User: What chemical problem does this site pose? The target is a LuxR-family two-component transcriptional regulator from Chitinophagaceae, and the binder is a 63-residue minibinder.

Target: MPDTRYIAIVDDHTMFRKGLAALVNLFPRYEVLFQASDGREMIERLKYQRLPDIILLDVTMPRMDGYEAAEWLRQHQPDIHVLALSTMESEIAIIKMIRHGAKGYILKDAEPEELKLAFDEVCSRGFFFNDLVTRKVMQSISQLVNENSPLHALVKLSQRELEFIRRACSEKSYQEIAKEMFVSERTVDGYREALFRKLNVSTRVGLVLYAVKHNLVVI

Starting binder: MKKDKYRIEIYKNEDDGTWTVEVELEYGKVSFRLRKTVKDKSEAKYHAILAVVDFLDKVQEAQ

Computed backbone of the complex, before any changes:
Amino acid sequence: MPDTRYIAIVDDHTMFRKGLAALVNLFPRYEVLFQASDGREMIERLKYQRLPDIILLDVTMPRMDGYEAAEWLRQHQPDIHVLALSTMESEIAIIKMIRHGAKGYILKDAEPEELKLAFDEVCSRGFFFNDLVTRKVMQSISQLVNENSPLHALVKLSQRELEFIRRACSEKSYQEIAKEMFVSERTVDGYREALFRKLNVSTRVGLVLYAVKHNLVVI
Amino acid sequence: MKKDKYRIEIYKNEDDGTWTVEVELEYGKVSFRLRKTVKDKSEAKYHAILAVVDFLDKVQEAQ
């Protein structure tokens, strides 16, 4: 007799999460073990329940996003299969989730049959990536030479420049940003000038719009 | 000026029905090569995906 597999669902959209749980509980041999609204609640539930076989993990969540949650799972619970669940088919989102240990990436508009197949494949072979997602990852390499692509920007920027962008996508002054990064205001001016040149933007508003448009930050 | 190289090929071996994935990726000073034979196409695709992700990590680390 096949054993039941246990699923956890981590997603901040209550109606979607509850509907998804109801759907998964209709699948033979699968059962929803628990639901969580963010990565922090997920971690708390993992302390006190049996471990699920699969976690369906939303990419965009407040407080602890899907990338952070996936990384925590990769470090602390590597035997749990993480399936990313997202409205985004952006190359950067897909690549980042895989980098942080996701074993599959499913769009939220996928048919129920694809979700069931993903569960079956992940349990049997350890991964599930459909043709669309696979093509997005393969095509990302050709975008390294495209100076306007978000992937070119991501690989071109240093970690300190990325840290600056994240903080600049806020209402903080440059002085506050410098303080948080433990650098001088002159150093922050240097990051700003370099980013304006590298990203071909001329204002902080332009920088923020670029970062949001190209998925360098999550809003 | 030499262009970077991006070759990813997945093909079926007619002799035994296995699949081979070949990856040659070059960007700037970073290069990556992989050749692996696996039982089915899905596994070949998975190894190609992992190779791309690992290569992009290395490119970013070189910055």

Expert: The binder must cover a largely helical, hydrophobic surface while accommodating its scattered charges. Structures and binding changes here are all computed, not measured. Residues numbered up to 63 are the binder's; higher numbers are the target's. Each round is compared with the template, the best design so far.

User: The first round takes Tyr6, a strand residue against Ile141, to Ser; Glu26, without steady contact, to Arg; and Val59, against Val155, to Leu. What happens to binding?

Expert: It probably stays level, so the template stands. Ser6 only grazes Ile141, Arg26 finds no partner and Leu59 keeps Val155, suggesting tolerant positions.

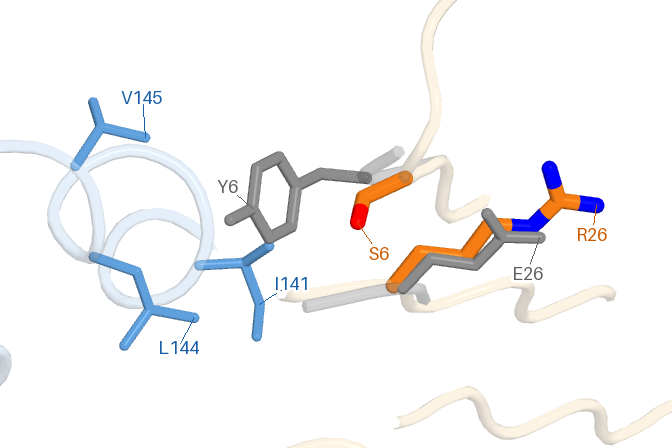
Tyr6 to Ser and Glu26 to Arg near Ile141, Leu144 and Val145, with old side chains gray, new ones orange and target residues blue. Dashes in these pictures mark polar contacts in a single prediction; some don't hold up in repeat predictions, and the text doesn't count them.

User: Asp4 brushes Val145, and helical Val52 touches Val137 and Ile141. Would Asp4 to Tyr with Val52 to Ile hurt the grip?

Expert: No, it is predicted to improve, giving a new template. Tyr4 rests on Val145, while Ile52 meets Val137 and Met138. Either may help by burying more nonpolar surface.

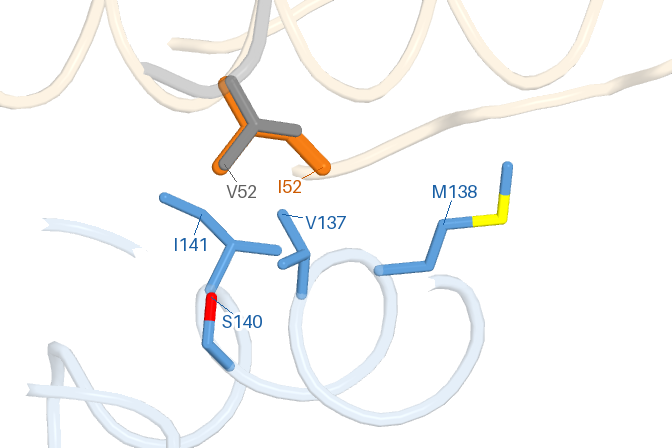
Val52 to Ile beside Val137, Met138 and Ile141.

User: In the helix, Ile49 contacts Ile98, Phe129, Thr134 and Val137, and Phe55 contacts Ile141. Predict complex formation with Ile49 to Ser and Phe55 to Arg.

Expert: It is predicted to be strongly disfavoured, with no reliable bound arrangement. Polar replacements probably leave the hydrophobic surface poorly covered.

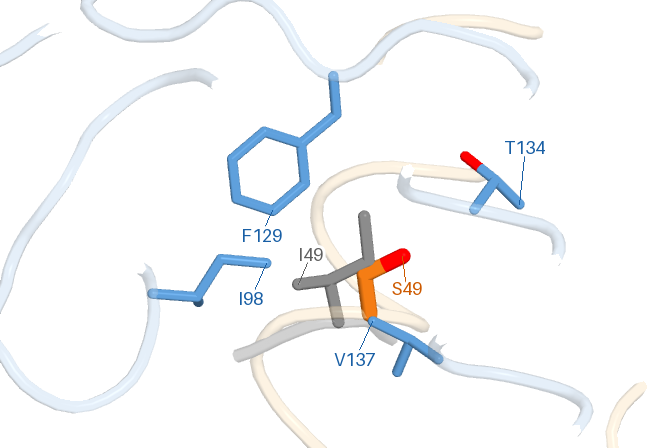
Ile49 to Ser among Ile98, Phe129, Thr134 and Val137.

User: Leu56 touches Ile95, Ile141, Leu144, Leu151 and Val155. Gln60 touches Val155 and hydrogen-bonds to Arg99 and the target backbone. Leu56 to Gln with Gln60 to Thr: better, worse or tie?

Expert: Far worse, by prediction. Gln56 hydrogen-bonds to Ser140 but keeps only Ile95 and Leu144, and Thr60 loses the hydrogen bonds. One new bond probably cannot repay those losses.

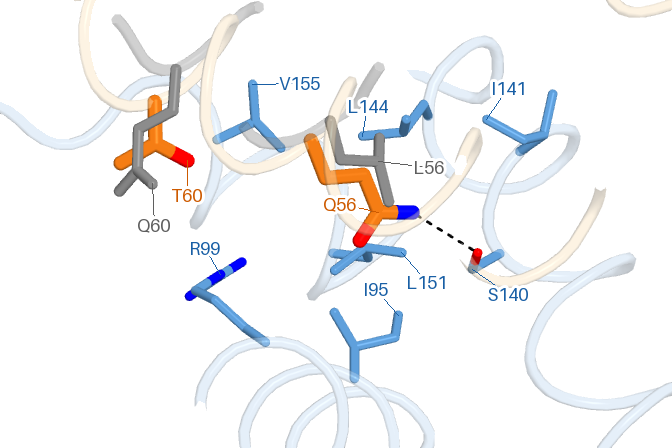
Leu56 to Gln and Gln60 to Thr near Ile95, Arg99, Ser140 and Leu151.

User: Lys45 pairs with Asp131 and touches Thr134; terminal Gln63 touches Lys156. Would Lys45 to His with Gln63 to Asp bind differently?

Expert: Yes, more weakly in the model. His45 keeps Thr134 but loses the salt bridge, and Asp63 has no steady partner. Either loss could matter.

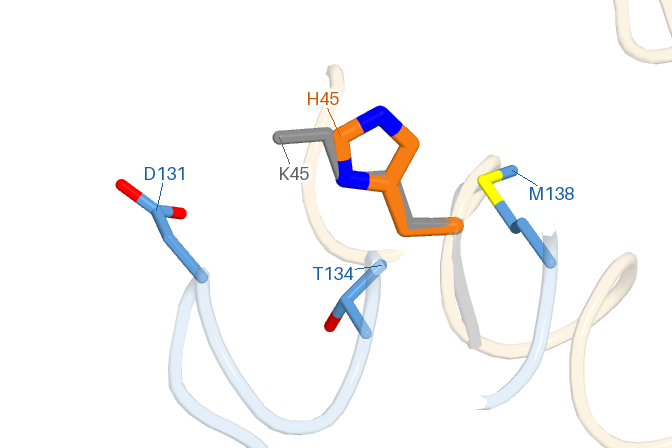
Lys45 to His beside Asp131 and Thr134.

User: Ala48 barely reaches Met138, and Leu56 sits in its hydrophobic cluster. What happens with Ala48 to Met and Leu56 to Ile?

Expert: Binding probably improves, and both are carried forward. Met48 lies against Met138. Ile56 keeps only Leu151, but Ile52 gains Ile141 and Val53 gains Ile95, so the helix may fit better overall.

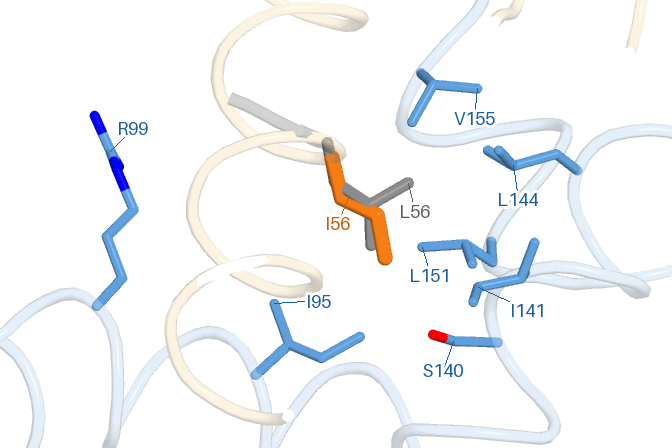
Leu56 to Ile near Ile95, Ile141, Leu144 and Leu151.

User: Strand residue Tyr27 touches Leu144 and Val145 and hydrogen-bonds to Leu144's backbone; Glu43 touches Phe127. Would Tyr27 to Ile with Glu43 to Arg hurt?

Expert: No, predicted binding holds steady, and the template stays. Ile27 keeps both nonpolar contacts. Arg43 touches Phe127 and Arg125, where packing may offset charge repulsion.

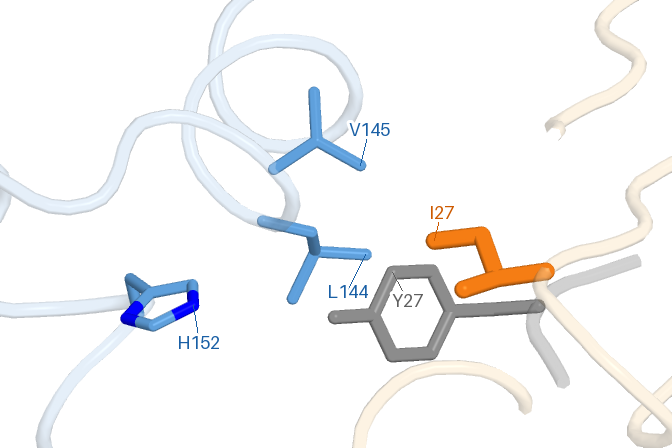
Tyr27 to Ile beside Leu144 and Val145.

User: Ile49 occupies its patch around Phe129, and Gln60 touches Val155. Predict the outcome of Ile49 to Glu with Gln60 to Met.

Expert: Complex formation is predicted to be strongly disfavoured, with no dependable placement. Burying a charge at 49 is the likely cost, echoing Ser49, though neither mutation comes alone.

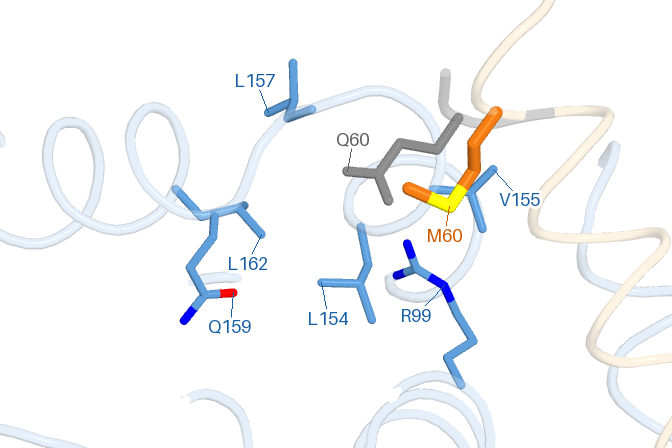
Gln60 to Met near Arg99, Val155 and Gln159.

User: Tyr27, against Leu144 and Val145, again goes to Ile, with Ser42, skimming Arg125 and Phe127, to Trp. Better, worse or tie?

Expert: A predicted tie, so neither is kept. Ile27 retains both neighbours, and Trp42 leans on Arg125 and Phe127. This edge seems to accept bulk without rewarding it.

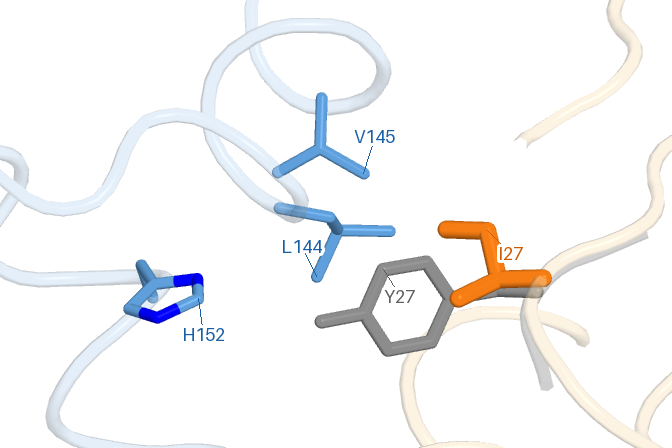
Tyr27 to Ile near Leu144, Val145 and His152.

User: Met1 has no steady contact, and Glu43 touches Phe127. Would Met1 to Leu with Glu43 to Gln change binding?

Expert: Essentially no, as modelled, so the template remains. Leu1 stays free and Gln43 keeps Phe127, suggesting that charge at 43 matters little.

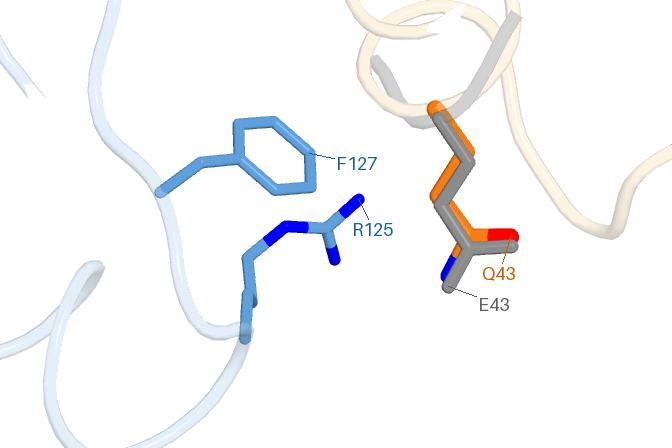
Glu43 to Gln beside Arg125 and Phe127.

User: Ile52 spans Val137, Met138 and Ile141, and Ile56 touches Leu151. What happens with Ile52 to Val and Ile56 to Leu?

Expert: Binding probably deteriorates. Leu56 gains Ile95 and Leu144, but Val52 loses Met138 and Val53 loses Ile95. The isoleucine pair apparently fits better.

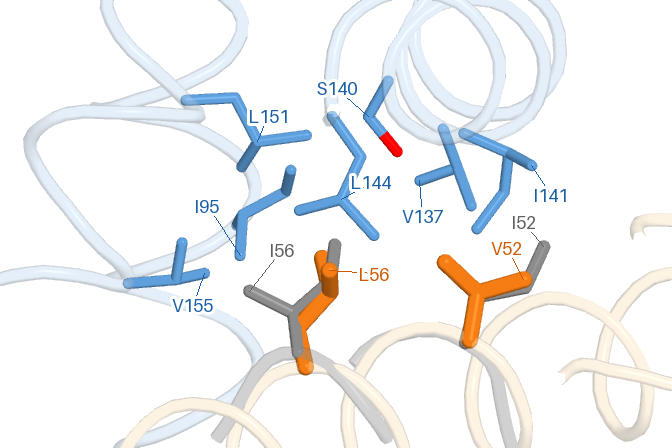
Ile56 to Leu and Ile52 to Val near Ile95, Val137, Ile141 and Leu151.

User: Tyr27 holds Leu144 and Val145, and Gln60 touches Val155. Would Tyr27 to Thr with Gln60 to Tyr hurt?

Expert: Yes, it is expected to weaken binding. Thr27 scarcely reaches its neighbours. Tyr60 keeps Val155, but Ile52, Ile56 and Val59 lose contacts, perhaps because the ring displaces the helix.

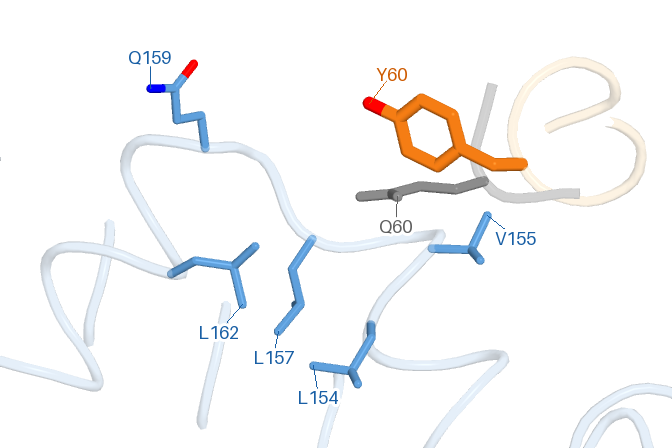
Gln60 to Tyr near Leu154, Val155 and Gln159.

User: Ser42 skims Arg125 and Phe127, Asp57 forms a salt bridge with Arg99, and Gln60 touches Val155. Predict Ser42 to Ala, Asp57 to Asn and Gln60 to Ile together.

Expert: Complex formation is predicted to be favoured, making this the template. Ala42 meets Phe127, and Asn57 hydrogen-bonds to Arg99. Ile60 nestles against Leu151 and Leu154, its backbone hydrogen-bonding to Gln159. Added nonpolar packing plausibly helps, though the credit cannot be divided.

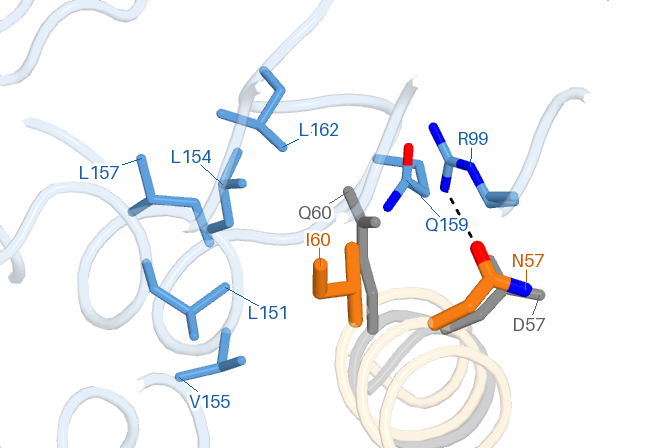
Gln60 to Ile and Asp57 to Asn near Arg99, Leu151, Leu154 and Gln159.

User: Lys45 now grazes Asp131, Tyr46 touches Phe127 and Phe129, and Ile52 spans Val137, Met138 and Ile141. Lys45 to Gln, Tyr46 to Phe and Ile52 to Val: better, worse or tie?

Expert: Worse, in the prediction. Gln45 only brushes Thr134, and Phe46 keeps both rings. Val52 again loses Met138, a plausible contributor.

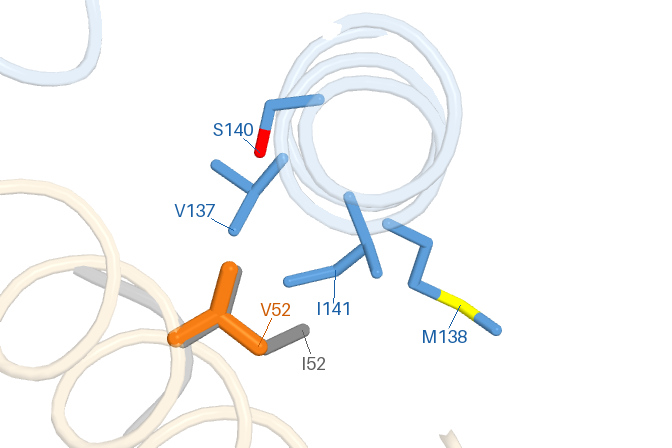
Ile52 to Val beside Val137, Met138 and Ile141.

User: Phe55 now touches Leu144, and Gln63 touches Val155. Would Phe55 to Trp with Gln63 to Leu bind differently?

Expert: Yes, probably more weakly. Trp55 adds Ile141, while Leu63 merely grazes Lys156. Ile49 loses Thr134 and Ile52 loses Met138, so the larger ring may disturb central packing.

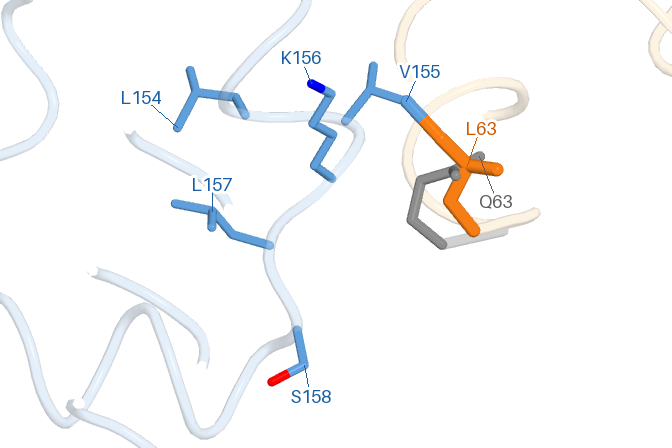
Gln63 to Leu near Val155 and Lys156.

User: Met48 rests on Met138, and Glu61 hardly reaches Gln159. What happens with Met48 to Phe and Glu61 to Lys?

Expert: Binding probably deteriorates sharply. Both keep their neighbours, but Ile49 loses Thr134 and Val137, and Leu25 loses Ile141. The rigid ring may prop the surfaces apart, though the charge reversal could contribute.

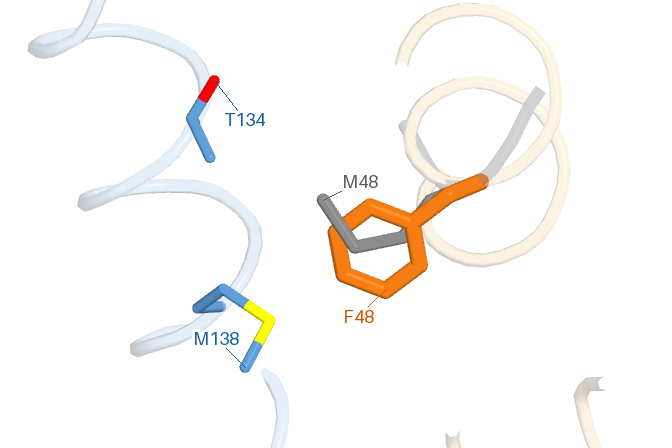
Met48 to Phe beside Thr134 and Met138.

User: Tyr27 touches Leu144, and Tyr46 touches Phe127 and Phe129. Would Tyr27 to Leu with Tyr46 to Phe hurt?

Expert: Yes, predicted binding weakens. Both retain those contacts, and Ile60 trades Leu151 for Val155. The contacts offer no clear explanation.

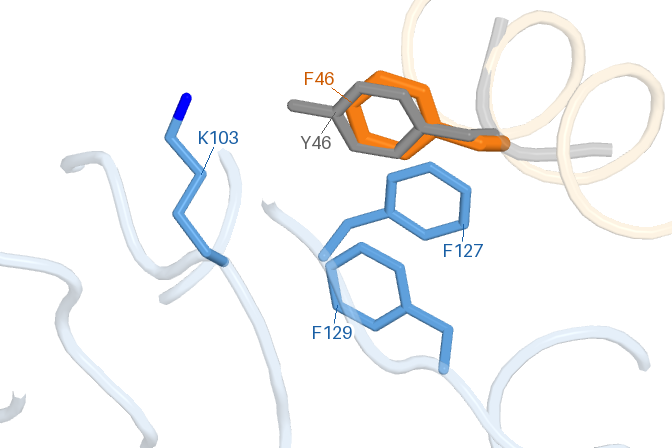
Tyr46 to Phe near Lys103, Phe127 and Phe129.

User: Which design is best overall, and what does this target want?

Expert: The best carries Tyr4, Ala42, Met48, Ile52, Ile56, Asn57 and Ile60. It is predicted to bind far better than the start, with a confidently modelled interface.

Final binder: MKKYKYRIEIYKNEDDGTWTVEVELEYGKVSFRLRKTVKDKAEAKYHMILAIVDFINKVIEAQ

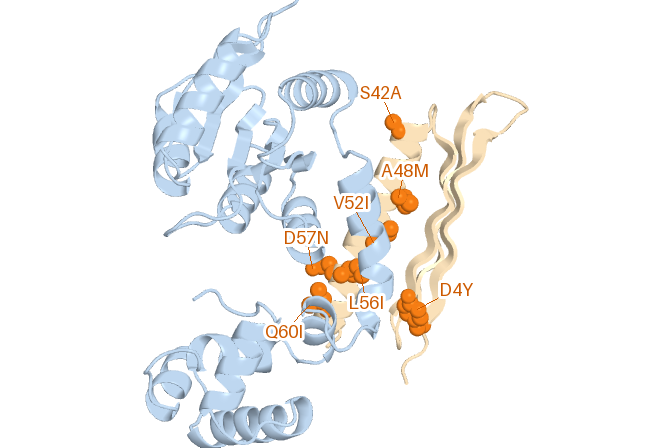
The final complex, with the target pale blue, the binder pale orange and side chains that differ from the start as orange spheres.

The predictions favour a continuous aliphatic face on the binder's helix: flexible Met48 against Met138, Ile49 against Phe129 and Val137, Ile52 across Val137, Met138 and Ile141, Val53 and Ile56 near Ile95, and Ile60 against Leu151 and Leu154. Tyr46 and Phe55 flank it, Tyr4 and Tyr27 cover Val145 and Leu144, and neutral Asn57 suffices beside Arg99. Positions 42 and 43 appear permissive.

Because mutations come in groups, individual blame is uncertain. Still, the predictions argue against polar residues at 49, 55 or 56, shrinking Ile52, removing Tyr46's hydroxyl, and introducing bulkier rings at 48, 55 or 60.